Interviewer: How does a small protein grip a site where greasy side chains, charged groups and a strand's exposed backbone lie side by side? That is the problem posed by the acetolactate synthase small subunit.

The target sequence is: MSTEEKQLYTVSIYTENNIGLLNRISAIFQRRHINIESLNTSPSEIEGVSKFTIVVNIDEVNIKKIIGQIEKQVEVIKAYYHNLDQIIYQISGLFKIKSELLFEEPQIQNIIKESNARIVTVNKAFFILEKSGRKEEIVEMYNQLSKFGIMQYTRSGLIAVTKEEMKISSLLESYNN

The starting minibinder is: GRRREEDEIKVKSYDDDLNELTVTLIFIYYYDDDDDDDYYDLDIKAYFYDKDGNLVDEIKKSHYVRRR

Computed backbone of the complex, before any changes:
Amino acid sequence: MSTEEKQLYTVSIYTENNIGLLNRISAIFQRRHINIESLNTSPSEIEGVSKFTIVVNIDEVNIKKIIGQIEKQVEVIKAYYHNLDQIIYQISGLFKIKSELLFEEPQIQNIIKESNARIVTVNKAFFILEKSGRKEEIVEMYNQLSKFGIMQYTRSGLIAVTKEEMKISSLLESYNN
Amino acid sequence: GRRREEDEIKVKSYDDDLNELTVTLIFIYYYDDDDDDDYYDLDIKAYFYDKDGNLVDEIKKSHYVRRR
């Protein structure tokens, strides 16, 4: 049990942009019956190279096998995995709230000020707060605001960078030259 | 009060017809130096401008707030 203890791993995949690759990557997890806790795909800092960030709750033996399968895909340049102690990550939450509360409820001002949430927009009907942070900070914000009513809520998948230096940029620049 | 803090925030917004507006939100905190740190006055101002810079609406509200 302890040698196969599950924990959250962040999988970072640098890949050539290819239609259908996301489906094949997700299938690797699905065939092993592994739930994807978070998924983000976006362009990387290098033109023509995309980055997938995938969070899963599995043991280290299985994450190593999955990295091997991911790297067998011809479009994949490199894949990494990290536990939560090795990364700095953010999740962004958006909270739509009646504008009346912004003006009439001073406790809303205290919540905004203490949380460092950002006002994204305001009209007469609603305003929108953005809060970025760790999962626990987003949940805390939700719980505080829910006392007054939340019209709409959504959050992003996780984005992350490593605490230690990664040399992927040098590798990718050599690849593109 | 004696000590005054002001936060000003400018954001994009839209009216009911989806015309672009710029909104200036101003939060003004007044603290009394005689020191009741448990209370402050709060003014909230919102100014709504169209794309030509004309003021088309405003909202102002004042509160006396207990920090606890």

Designer: It has to cover nonpolar surface while giving polar groups partners in place of water. All structures and binding outcomes here are computed, not measured. The binder has 68 residues, so residues numbered above 100 are the target's. Each mutant is built on, and compared with, the best design so far, called the template.

Interviewer: What does Phe48→Trp + Arg67→Leu do?

Designer: It is predicted to strengthen binding and becomes the template. Phe48, on the binder's third strand, rests against target Asn123. Tryptophan also reaches Phe103 and Val122 and hydrogen-bonds to the Val122 backbone, which phenylalanine's ring cannot do. Loop position 67 makes no lasting contact either way, so Trp48 is the likelier contributor, though it is not tested alone.

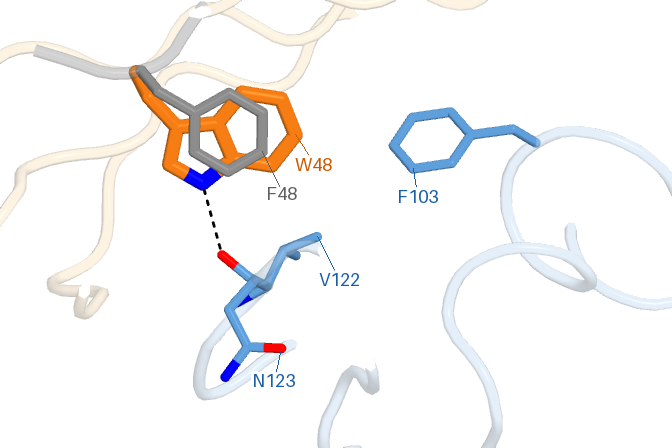
Phe48→Trp beside target Phe103, Val122 and Asn123, with the old side chain gray, the new one orange and target residues blue. Throughout, dashed lines are the polar contacts of just the one model drawn; some don't hold up in repeat predictions, and the text doesn't count them.

Interviewer: And Ile9→Val + Tyr14→Phe + Asp37→Ala + Leu42→Tyr?

Designer: The modelled interaction gets stronger, and all four substitutions carry forward. Tyr14 only grazes target Asn123, whereas Phe14 settles against Phe126. Tyr42 keeps leucine's contact with Gln109 and adds Pro106, a good partner for an aromatic ring. Position 9 still just brushes Ile119, and loop position 37 stays unengaged. The new ring contacts plausibly outweigh some packing lost elsewhere.

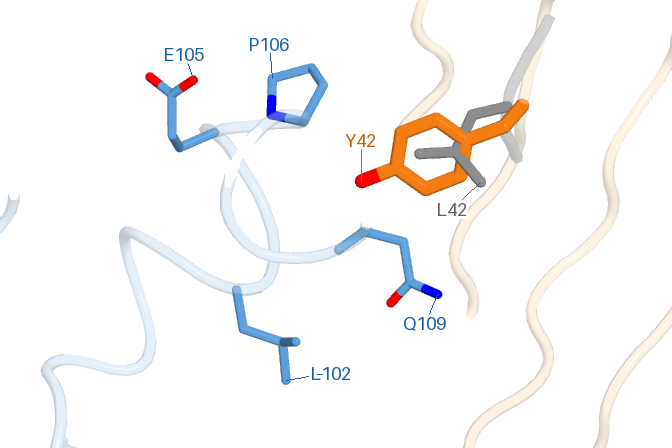
Leu42→Tyr beside target Leu102, Pro106 and Gln109.

Interviewer: What about Val9→Leu + Lys12→His + Phe14→Leu + His63→Arg?

Designer: This is predicted to be severely damaging, so the template stays. Leu9 meets Ile119 more fully, His12 retains the backbone bond to Thr121, and Arg63 keeps histidine's partners. However, Leu14 gives up Phe126, and binder Leu25 and Trp48 both lose Phe103. Poorer coverage of those target rings may explain the drop.

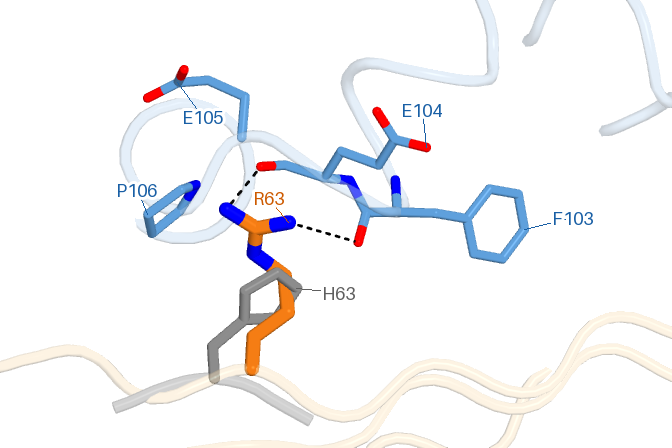
His63→Arg beside target Phe103, Glu104 and Pro106.

Interviewer: How does Tyr29→Glu + Tyr42→Leu fare?

Designer: Predicted binding is far weaker, and the mutant is dropped. In the template, both tyrosines lie against target Gln109, with Tyr29 hydrogen-bonding to it and Tyr42 also covering Pro106. Removing both rings may leave that helix poorly covered, but the mutant cannot be placed reliably, so its contacts are unknown.

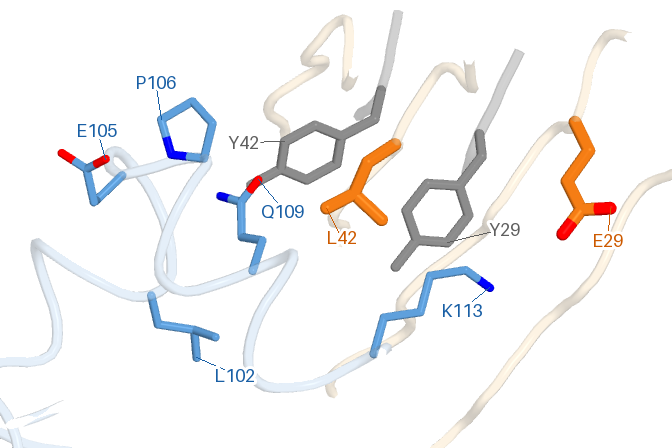
Tyr29→Glu + Tyr42→Leu near target Pro106, Gln109 and Lys113.

Interviewer: And Ser13→Asn + Tyr29→Trp + Tyr42→Leu + His63→Arg?

Designer: The modelled interaction gets much weaker, so nothing is kept. The template's Ser13 and His63 hydrogen-bond to the target backbone at Val122 and Phe103, respectively, while the tyrosines meet Gln109. Several anchoring points change together, and no trustworthy arrangement emerges to show which matters most.

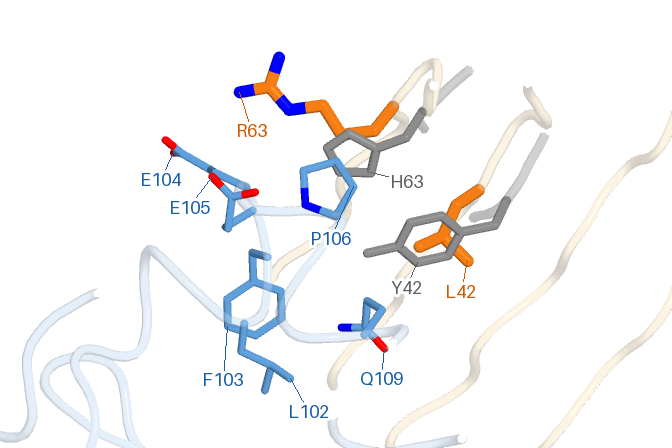
Tyr42→Leu + His63→Arg near target Phe103, Glu104, Pro106 and Gln109.

Interviewer: What happens with Tyr29→Asn + Asp32→Pro?

Designer: The pair is predicted to be advantageous and joins the template. Asn29, on the second strand, keeps the hydrogen bond to Gln109 without tyrosine's packing, suggesting that a small amide suffices. Binder Leu25 gains Leu102, while Glu5 loses its salt bridge to Lys113. Position 32 has no stable target contact before or after, though proline might stiffen its loop. Either substitution could be responsible.

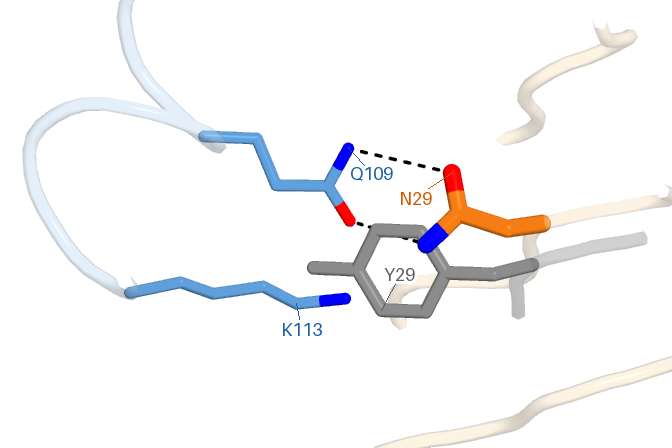
Tyr29→Asn beside target Gln109 and Lys113.

Interviewer: What of Asp7→Tyr + Leu25→Val?

Designer: It is predicted to weaken binding sharply and is discarded. Asp7 only skims Lys113, but Leu25 sits among the target's hydrophobic Leu102, Phe103, Ile119 and Val122. Valine may be too short there, or tyrosine too bulky at position 7. The modelled complex is too uncertain to decide.

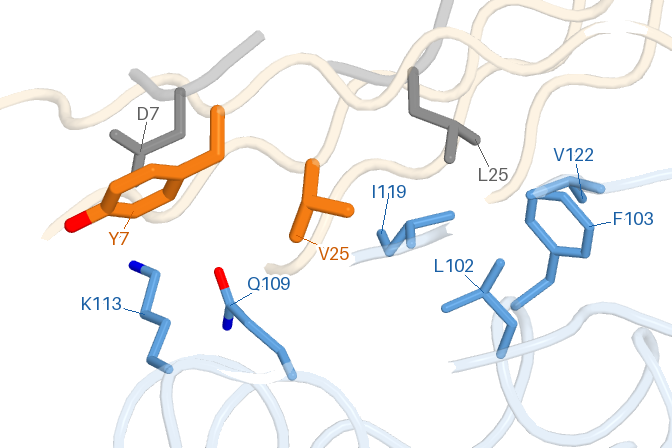
Asp7→Tyr + Leu25→Val laid onto the template's pose, near target Phe103, Lys113, Ile119 and Val122.

Interviewer: And Asp7→Trp + Leu25→Ile + Asn29→Thr + Trp48→Val?

Designer: Expected binding falls steeply, and the template stands. Val48 loses all of tryptophan's contacts, including the backbone bond. Ile25 retains only Val122, Thr29 no longer hydrogen-bonds to Gln109, and Trp7 makes only glancing contacts. Binder Asp57 also loses its salt bridge to Lys124. Removing the large indole ring probably contributes, among several losses.

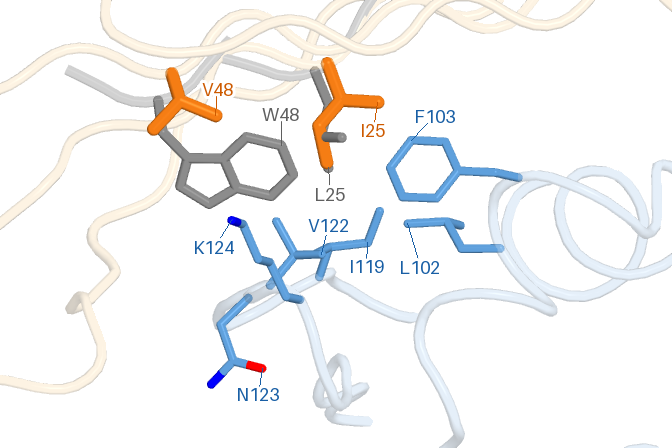
Leu25→Ile + Trp48→Val near target Phe103, Ile119, Val122 and Asn123.

Interviewer: How about Asp7→Glu + Ile59→Val?

Designer: This is predicted to be tolerated, with binding about unchanged, so it is not adopted. Glu7 brushes Lys113 as aspartate does, and Val59, on the fourth strand, still meets Phe103 and Lys124. Both preserve their chemical character, which may explain the tolerance, although Leu25 loses Phe103.

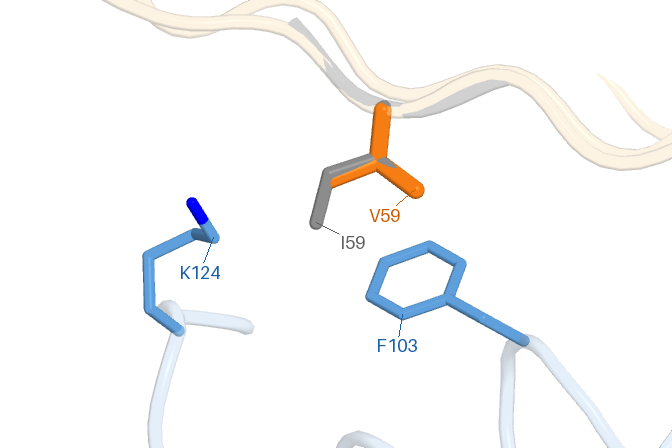
Ile59→Val beside target Phe103 and Lys124.

Interviewer: What follows from Ser13→Leu + Asp57→Gln?

Designer: The modelled interaction gets far weaker, and neither is retained. Leu13 touches Val122 but lacks serine's hydroxyl for bonding to its backbone. Neutral Gln57 stays against Lys124 without the salt bridge. The backbone bond from binder Lys12 to Thr121 also disappears, suggesting that packing alone cannot replace these polar links.

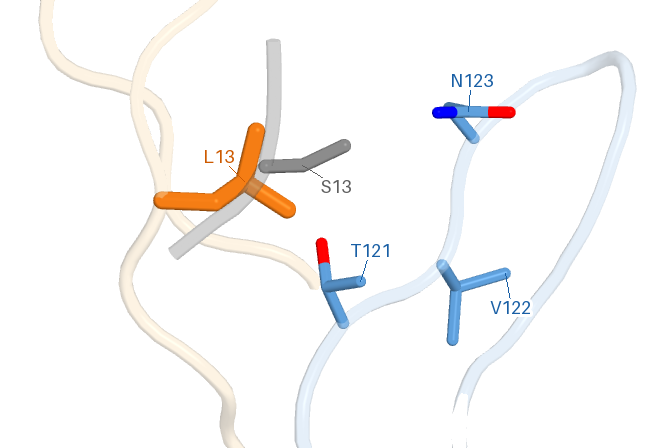
Ser13→Leu beside target Thr121, Val122 and Asn123.

Interviewer: And Val9→Met + Tyr42→Thr + Ile44→Ala + Lys61→Arg?

Designer: That mutant is predicted to weaken binding and is set aside. Met9 gains packing against Ile119, and Arg61 preserves the salt bridge to Glu104. But Thr42 scarcely reaches Pro106 and Gln109, and Ala44 loses Leu102 while keeping Phe103. Shrinking these third-strand neighbours probably loosens the fit against the target's helical surface.

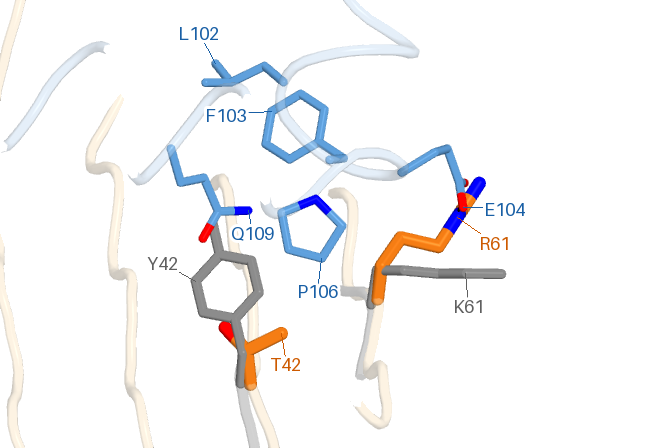
Tyr42→Thr + Lys61→Arg near target Glu104, Pro106 and Gln109.

Interviewer: What does Val11→Ile + Ser13→Met + Phe27→Asn + Tyr42→Ile give?

Designer: A large predicted loss of binding, leaving the template in place. There, Val11 contacts Val120, Ser13 bonds to Val122, Phe27 covers Gln109 and Ile119, and Tyr42 covers Pro106 and Gln109. Losing serine's hydroxyl and both rings could be costly, but there is no dependable model of the new contacts.

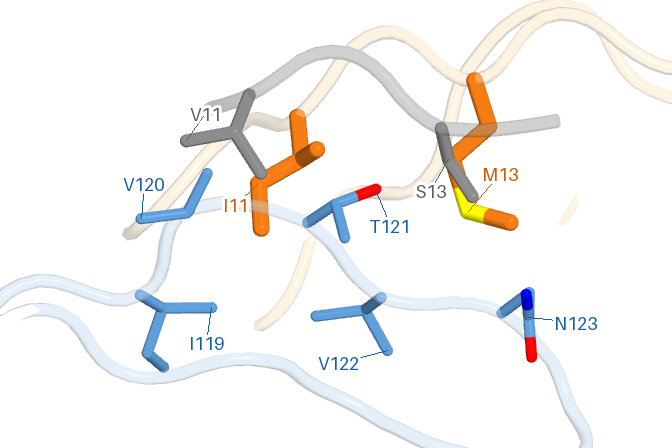
Val11→Ile + Ser13→Met along target Ile119 to Asn123.

Interviewer: And Phe14→Tyr + Tyr42→Leu + Lys45→Tyr + Leu67→Arg?

Designer: The combination is predicted to be damaging and is not kept. Tyr14 loses Phe126 and only grazes Asn123, perhaps because its hydroxyl fits poorly. Leu42 still meets Pro106 and Gln109, but Asn29 loses its hydrogen bond and Trp48 loses Phe103. Positions 45 and 67 remain unengaged, so suspicion falls on 14 and 42.

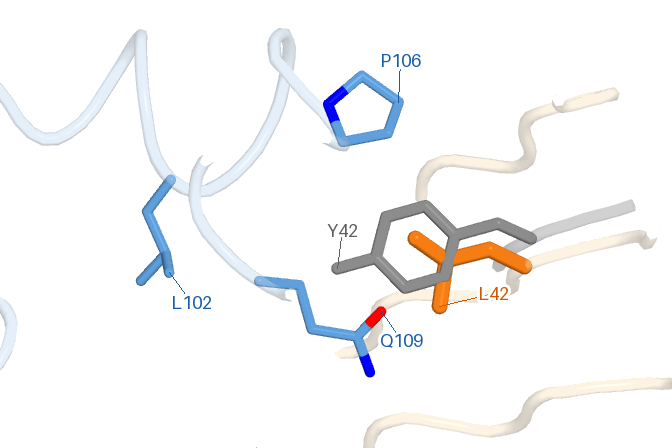
Tyr42→Leu beside target Leu102, Pro106 and Gln109.

Interviewer: How does Ser13→Met + Leu25→Ile compare?

Designer: Its modelled interaction is much weaker, so the template holds. Met13 trades the hydrogen bond to the Val122 backbone for packing, as Leu13 does. Ile25 keeps Ile119 and Val122 but loses Leu102 and Phe103, and binder Phe14 parts from Phe126. This mutant alone cannot apportion the cost.

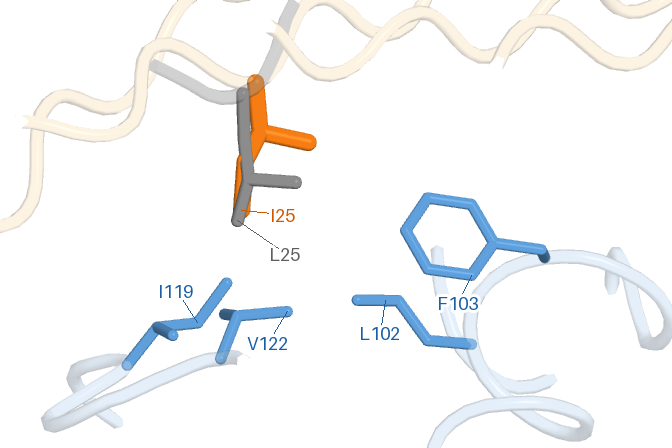
Leu25→Ile beside target Leu102, Phe103, Ile119 and Val122.

Interviewer: And Lys12→Gln + Leu25→Ile?

Designer: This is predicted to be tolerated, with no clear gain, so the template is unchanged. Gln12 keeps the bond to Thr121, which uses the binder's backbone. Ile25 retains only Val122, and the contacts do not explain why that costs so little. Its tolerance here points to Ser13→Met as the main liability in the previous mutant.

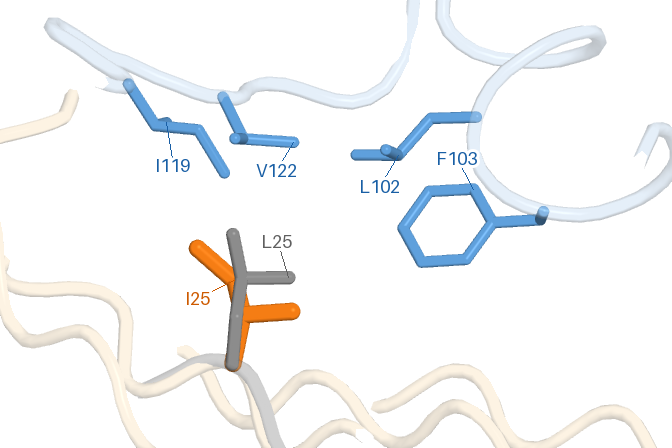
Leu25→Ile among target Leu102, Phe103, Ile119 and Val122.

Interviewer: What about Asn29→Tyr + His63→Arg?

Designer: It is predicted to weaken binding and is not carried forward. Tyr29 keeps the Gln109 hydrogen bond and adds contact with Lys113. Arg63 forms a salt bridge to Glu104 but gives up Pro106 and the bond to the Phe103 backbone, while Leu25 loses Leu102 and Phe103. The new charge pair apparently fails to compensate.

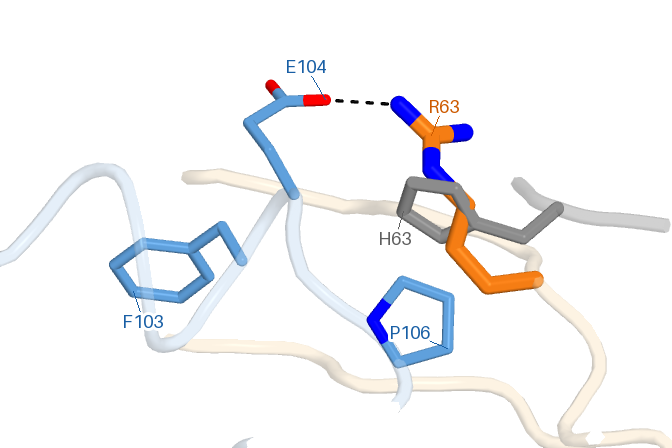
His63→Arg near target Phe103, Glu104 and Pro106.

Interviewer: And Asn29→Tyr + Ile44→Val + Trp48→Phe + His63→Phe?

Designer: The modelled interaction weakens greatly, and the template remains. Tyr29 still bonds to Gln109, but Val44 loses Leu102 and Phe48 retains only Asn123. Phe63 lies against the target without histidine's hydrogen bond, and Lys61 loses its salt bridge to Glu104. Neither phenylalanine ring can hydrogen-bond to the target backbone, a plausible part of the loss.

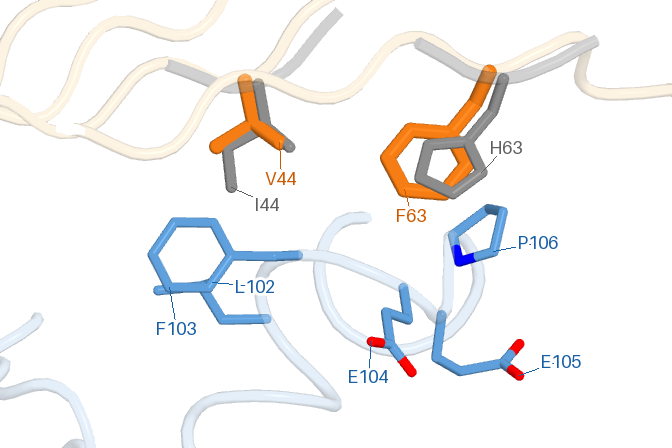
Ile44→Val + His63→Phe near target Leu102, Phe103, Glu104 and Pro106.

Interviewer: Which design comes out best overall?

Designer: The one carrying Ile9→Val + Tyr14→Phe + Tyr29→Asn + Asp32→Pro + Asp37→Ala + Leu42→Tyr + Phe48→Trp + Arg67→Leu. It is predicted to bind far more strongly than the start, with a confidently modelled interface.

Its sequence is: GRRREEDEVKVKSFDDDLNELTVTLIFINYYPDDDDADYYDYDIKAYWYDKDGNLVDEIKKSHYVRLR

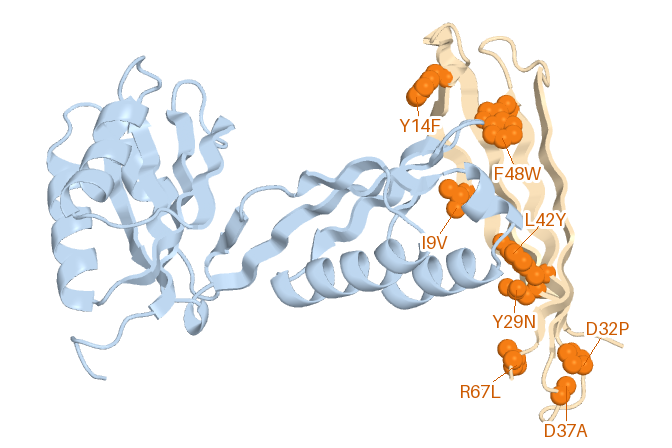
The final complex, with the target pale blue, the binder pale orange and side chains that differ from the start as orange spheres.

Interviewer: So what does this target want from a binder?

Designer: The predictions favor a hydrophobic centre around target Leu102, Phe103 and Val122, supplied by binder Leu25, Ile44 and Trp48, whose indole offers both bulk and a hydrogen bond. Aromatic rings flank it: Phe14 against Phe126, Phe27 against Ile119, and Tyr42 against Pro106.

They also favor polar links to the target backbone, from the main chain at position 12, a small hydroxyl at 13 and histidine at 63. Asn29 bonds to Gln109, while Asp57 and Lys61 complement the charges of Lys124 and Glu104.

Conservative substitutions at 7 and 59, glutamine at 12 and isoleucine at 25 appear tolerated. The predictions disfavor greasy replacements for Ser13, smaller side chains at 42, 44 and 48, and replacing Phe14 or His63. Because every mutant combines substitutions, these preferences for single positions remain inferences.